Engineer: A methionine on a strand of our target, cyclohexanone monooxygenase from an Acidimicrobiaceae bacterium, meets both a strand and a helix of a 72-residue minibinder.

The target is: MSLNDFWSDRPSAYLGITVPGFPNLFMMYGPSTHLNHGGSLIFHSECQMRYISRCLDELASSGATSMEPKPELYEAYHDKHQALIKQMVWSHPSITHTHFRNEAGEIHTVSPFRLVDYWAWTRDVNVDDYVLS

The starting binder is: MFEREFDEEVLEDYGGSLALFVRILREENHLEAVVKLPDGERYQFDASRAEFDRVFRELVRRFEEELARERR

Structure prediction before any mutation:
Amino acid sequence: MSLNDFWSDRPSAYLGITVPGFPNLFMMYGPSTHLNHGGSLIFHSECQMRYISRCLDELASSGATSMEPKPELYEAYHDKHQALIKQMVWSHPSITHTHFRNEAGEIHTVSPFRLVDYWAWTRDVNVDDYVLS
Amino acid sequence: MFEREFDEEVLEDYGGSLALFVRILREENHLEAVVKLPDGERYQFDASRAEFDRVFRELVRRFEEELARERR
Repeated sequence: MSLNDFWSDRPSAYLGITVPGFPNLFMMYGPSTHLNHGGSLIFHSECQMRYISRCLDELASSGATSMEPKPELYEAYHDKHQALIKQMVWSHPSITHTHFRNEAGEIHTVSPFRLVDYWAWTRDVNVDDYVLS
Repeated sequence: MFEREFDEEVLEDYGGSLALFVRILREENHLEAVVKLPDGERYQFDASRAEFDRVFRELVRRFEEELARERR
């Protein structure tokens, strides 16, 4: 199954980086991580590179050959993303006409998260977030 | 044993991101992987982790330059 088939016009990734069913795939600036303006692109990419580096360290040290996120964490992260996106659109109507909408009118690519929160979430890899095999 | 072939279609699905697919990562810090850039260019690695880390950071910096140019 391709990633496009899996997502069906609703792209999502755990922390914007990993996807269940696609072991050993890591994205920089994946779904939910796009910054609308003025945010530090370097800060965001440093968080993601740090996280990916630690994922690779876990693969090497554990002896596992693959890792993928648990589906329930992926789903919960997507729900958190969508909840904040909807609150943001409701509170700031001027963004309702964005080019980021899919055919269903949904926004999946943009980050509504504070950089400090994303930094904290990506500081360490919790091995229990992943299925290792 | 499940083969971890890099599927070209997987990387084309989300063209706004840089994607890393790790085929093999050994305890000797040896890595076999593929990195696809948003422009479709691919880098294949069969290298030490240290060599991979240096090149990957450079690829990410190139990607950041593209994202910075596309801001609105």

How do they fit together?

Analyst: That methionine is target M28. Binder L18, L20 and V22 pair backbones with target M28, F26 and N24, while the binder's second helix covers target M28 and M49. All structures and outcomes here are computed predictions, unverified by measurement. Each step is compared with the baseline, the best design so far.

Engineer: What do R71->T and R72->D do at the binder's tail?

Analyst: Predicted binding is about the same. Neither position holds a lasting target contact before or after, which may explain why the change in charge matters little. The starting design remains the baseline.

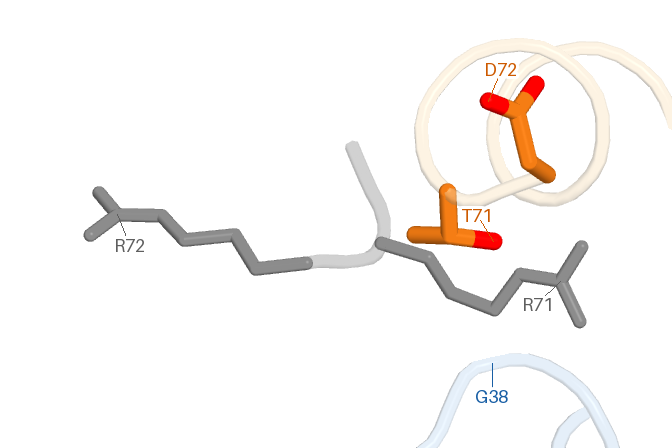
R71->T and R72->D near target G38, with old side chains gray, new ones orange and target residues blue. Dashes in these pictures mark polar contacts in a single prediction; the text counts only contacts that most of the models share.

Engineer: And F52->Y with R57->K, in the second helix?

Analyst: That is a far poorer predicted binder. Y52 rests against target S53 and L56, but K57 lacks arginine's salt bridge to target E46, and the binder shifts. Lysine's shorter reach may contribute, though neither substitution is isolated.

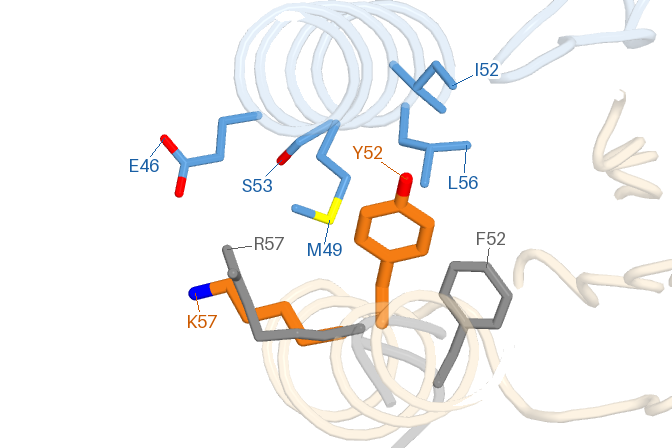
F52->Y and R57->K with target E46, M49, S53 and L56.

Engineer: What about V22->I with F52->I?

Analyst: The pair is predicted to weaken binding greatly. I52 contacts target L56, but the binder strand slips by two residues: I22 pairs with target F26 instead of N24, and binder L20 takes target M28 from binder L18. Even conservative substitutions can evidently change the modelled strand register.

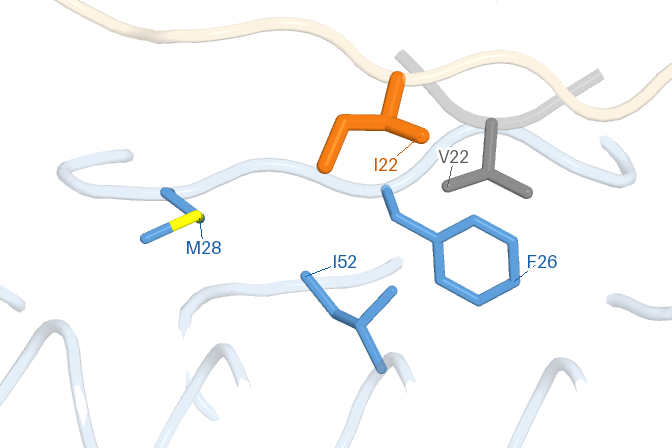
V22->I with target F26, M28 and I52.

Engineer: How do A19->V and L20->F fare, in mid-strand?

Analyst: They are computed to be unfavorable. V19, like alanine, only grazes the target, while F20 loses leucine's backbone hydrogen bond and packing with target F26. The binder moves, perhaps because the ring fits poorly in leucine's place.

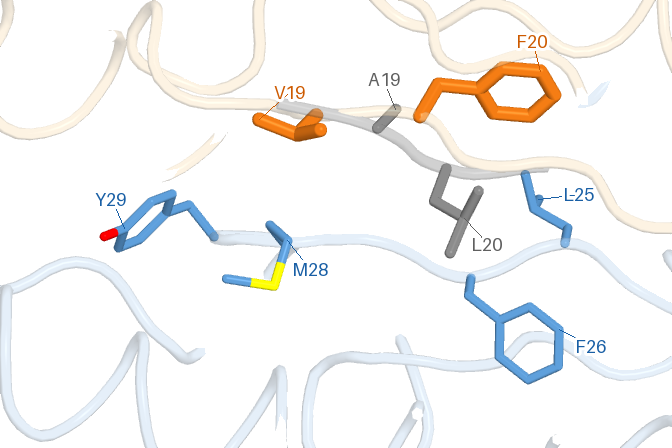
A19->V and L20->F with target L25, F26, M28 and Y29.

Engineer: Suppose the step is V22->A with R61->P.

Analyst: That design is predicted to bind much more weakly. A22 gives up valine's hydrogen bonds to target N24 and its snug fit against target F26. Position 61 has no stable target contact either way, but proline lacks a backbone NH and could disrupt the helix.

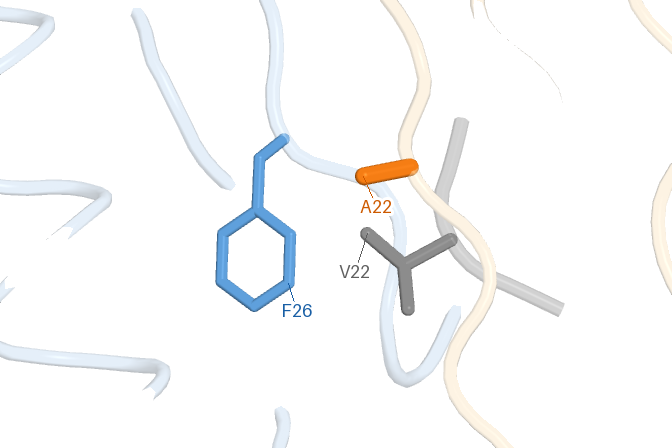
V22->A beside target F26.

Engineer: What happens with V22->H and R57->W?

Analyst: They make a far poorer predicted binder. H22 still meets target F26 but loses the hydrogen bonds to target N24. W57 stays against target M49, yet a neutral ring cannot form the salt bridge to target E46. Either loss could matter.

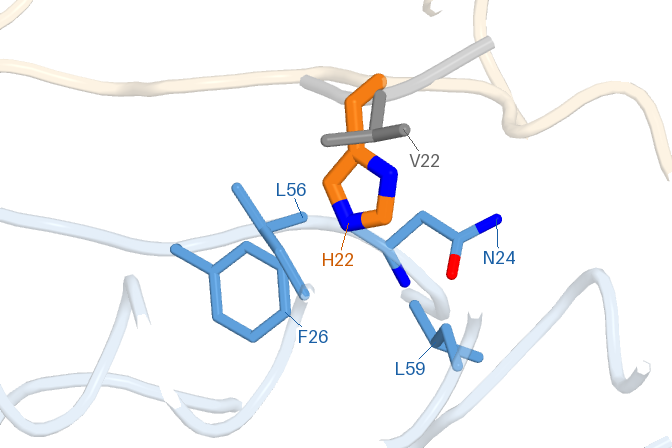
V22->H with target N24, F26, L56 and L59.

Engineer: And E27->D with R61->K?

Analyst: Predicted binding is essentially unchanged, so the baseline stays. Loop position 27 remains out of contact. K61 gains a salt bridge to target E46, while binder Y14 loses touch with target P11. An added ion pair need not bring a net gain.

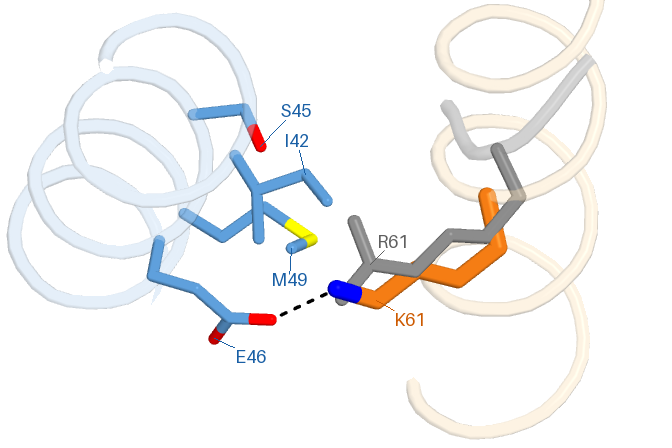
R61->K with target I42, S45, E46 and M49.

Engineer: What of the helix neighbors, F56->Y and R57->H?

Analyst: Together they are computed to be strongly unfavorable. Y56 settles onto target M49, but H57 lets go of both target E46 and M49, and the binder repositions. Histidine is short and mostly neutral, so it plausibly cannot stand in for arginine, though tyrosine may share the blame.

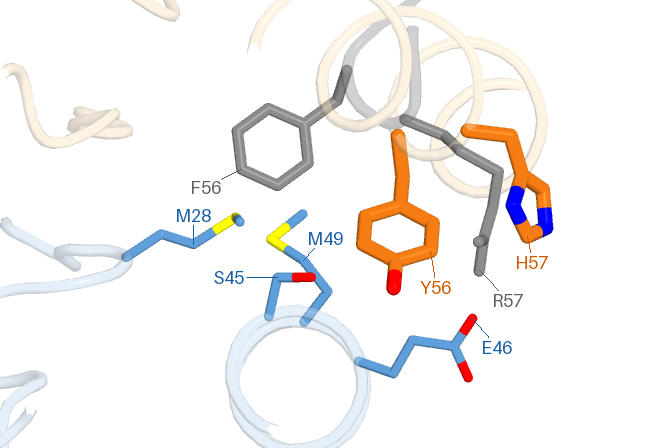
F56->Y and R57->H with target M28, S45, E46 and M49.

Engineer: How about Y14->Q in the loop and L18->T in the strand?

Analyst: This step is predicted to weaken binding. Y14 spreads across target W7, P11, G30, P31 and T109, of which glutamine keeps only P11. T18 loses its backbone pairing with target M28, and binder L20 takes over as the strand slips again.

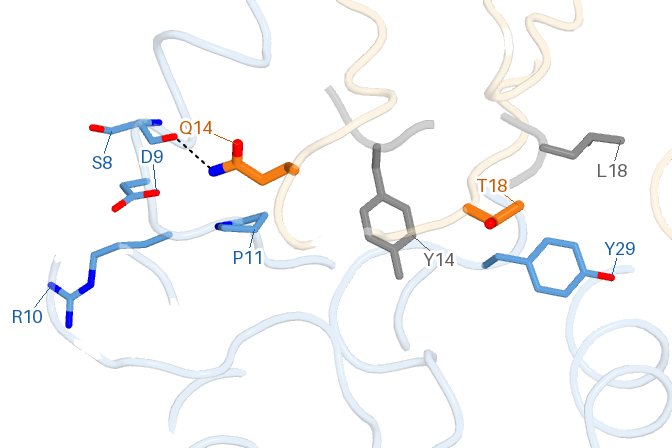
Y14->Q and L18->T with target S8, D9, R10, P11 and Y29.

Engineer: What do A19->F and F21->Y give?

Analyst: A better predicted binder, which becomes the baseline. Where alanine hardly reached, F19 lies against target L3, L25 and M27. Y21 keeps the contact with target N24, and binder V22 and I24 pick up target L56 and L59 from binder L25. Covering a hydrophobic patch with F19 is a plausible explanation, but the substitutions come together, and both carry forward.

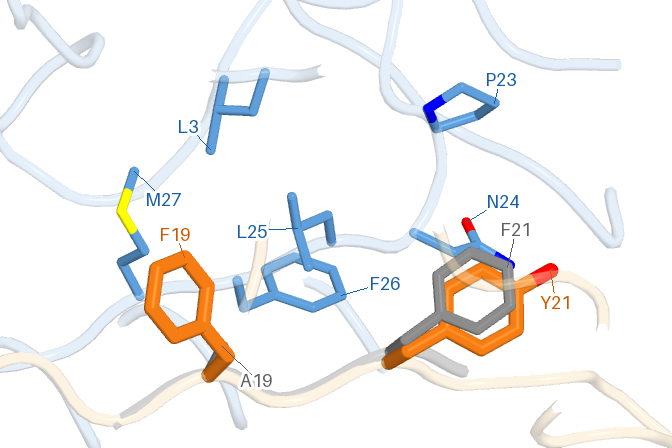
A19->F and F21->Y with target L3, N24, L25 and M27.

Engineer: From there, what about D7->E with L18->S?

Analyst: The result is predicted to bind far more weakly. Position 7 makes no lasting contact in either form. S18 keeps the backbone bond to target M28 but no longer packs against it, suggesting that leucine's nonpolar side chain matters beyond the pairing.

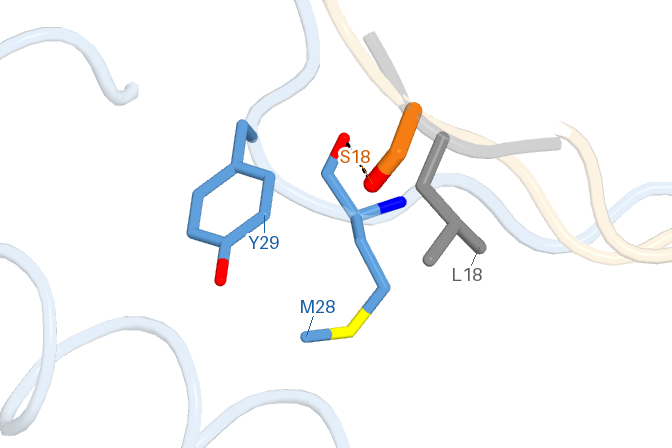
L18->S with target M28 and Y29.

Engineer: And Y14->M with L18->F?

Analyst: That combination is computed to be unfavorable. M14 leaves the patch around target W7 and P11 for target H34 and T109. F18 retains leucine's contacts with target M28 and Y29, so the visible change is in the loop, although that does not establish the cause.

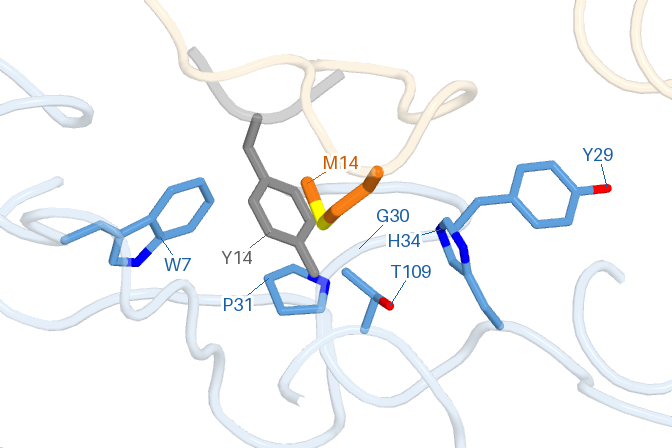
Y14->M with target W7, P31, H34 and T109.

Engineer: What if Y14->M comes with D7->A instead?

Analyst: Predicted binding is about level with the baseline, which stays. A7 is out of contact, and M14 leans on target P31 and T109. Methionine seems tolerable, which points toward L18->F as the previous step's liability, although its contacts do not show why.

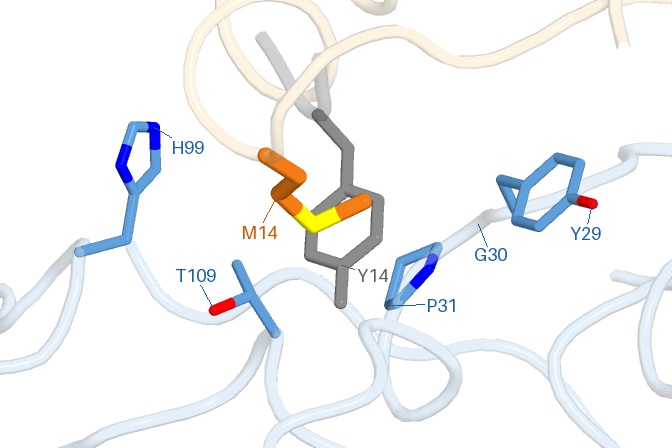
Y14->M with target Y29, G30, P31 and T109.

Engineer: How does V22->S with E64->D come out?

Analyst: It is a poorer predicted binder. S22 loses valine's hydrogen bonds to target N24 and its packing against target L56, whereas D64 preserves the hydrogen bonds to target Y29 and S45. Small, polar serine may leave the strand unanchored, but aspartate could cost something too.

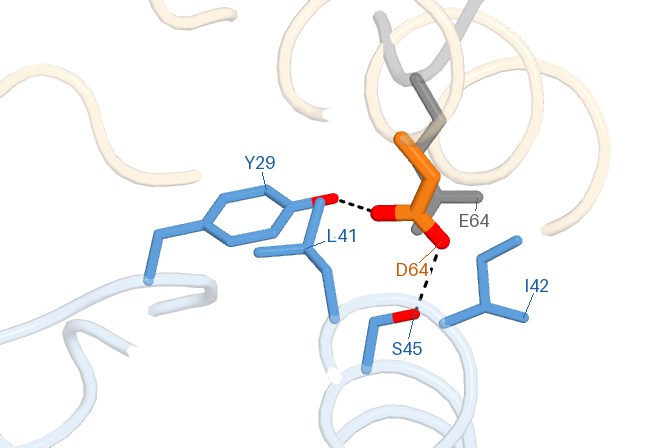
E64->D with target Y29, L41, I42 and S45.

Engineer: What about D7->H and F19->R?

Analyst: They are predicted to weaken binding. H7 gains contact with target F22, but R19 merely brushes target L3, L25 and M27, which phenylalanine covered. A charged group probably suits that greasy patch poorly.

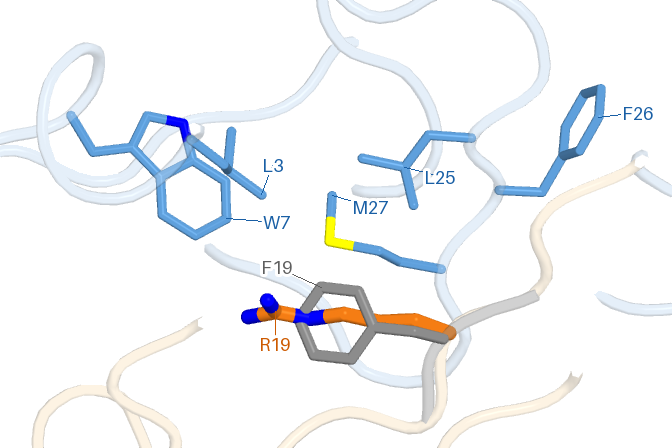
F19->R with target L3, W7, L25 and M27.

Engineer: And L18->V with E64->D?

Analyst: This design is predicted to bind more weakly. V18 still engages target M28 and Y29, and D64 still bonds to target Y29 and S45. Binder F56 comes off target M28, but otherwise the contacts explain little. Both side chains are shorter, so the fit may be looser.

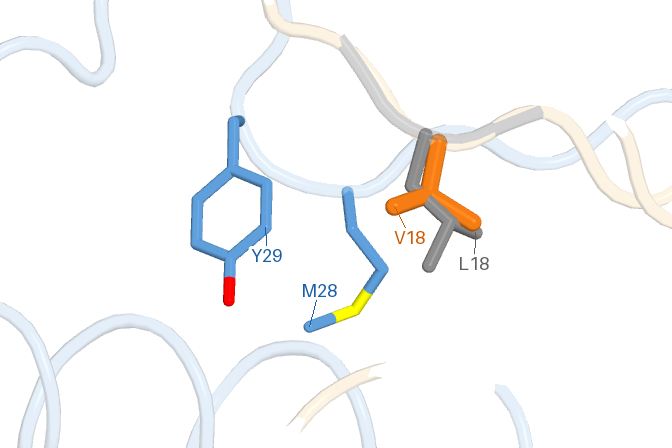
L18->V with target M28 and Y29.

Engineer: What follows from V22->S with V60->L?

Analyst: The step is computed to be highly unfavorable. S22 again disengages, while L60 keeps valine's partners, target M28 and M49. The drop is larger than in the other serine design, hinting that leucine crowds this spot.

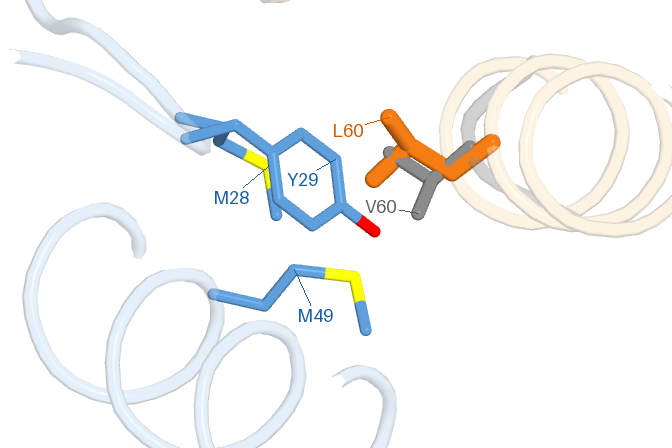
V60->L with target M28, Y29 and M49.

Engineer: How about Y21->H with R71->H?

Analyst: These are predicted to strengthen binding, and both join the baseline. R71 only skimmed target G38, whereas H71 hydrogen-bonds to target Y29 and nestles against target Y29 and L41. H21 keeps target N24 and adds target L25. Compact polar rings may suit both sites, though the credit cannot be divided.

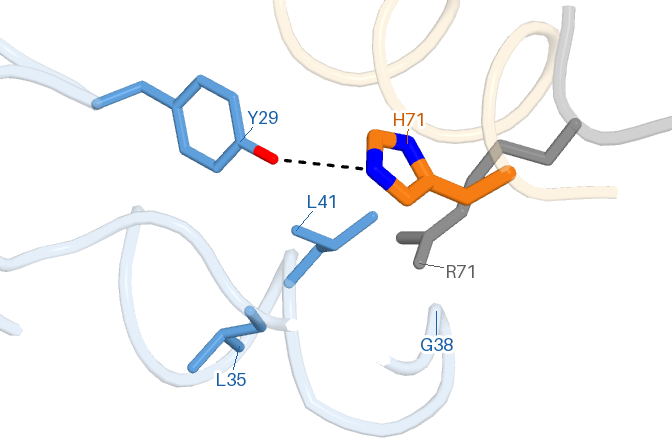
R71->H with target Y29, L35, G38 and L41.

Engineer: Which design is best overall?

Analyst: That one, a better predicted binder than the start, with a confidently modelled interface. It carries A19->F, F21->H and R71->H.

Its sequence is: MFEREFDEEVLEDYGGSLFLHVRILREENHLEAVVKLPDGERYQFDASRAEFDRVFRELVRRFEEELAREHR

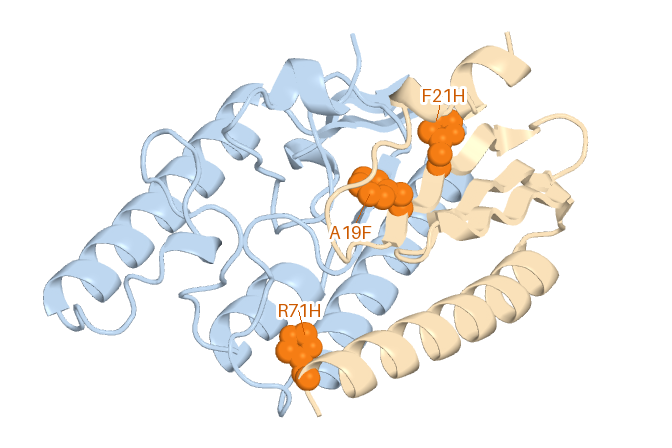
The final complex, with the target pale blue, the binder pale orange and side chains that differ from the start as orange spheres.

Engineer: So what does this target want from a binder?

Analyst: The predictions favor a strand held in register, with binder L18, L20 and V22 paired to target M28, F26 and N24. These positions seem to need aliphatic side chains of just that size, since designs with smaller, larger or polar replacements all fare worse. Alongside them, the predictions favor phenylalanine at binder 19 over target L3 and M27, and histidines at binder 21 and 71 as a pair.

On the helix, they favor keeping R57's long, positive side chain beside target E46, compact V60 against target M28 and M49, and E64 at target S45. Binder Y14 covers the patch around target P31, though methionine appears acceptable there.

They argue against substitutions that slide the strand, put a charge at binder 19, break the R57 salt bridge or place proline inside the helix. Because every step changes two residues, each single-position preference remains an inference.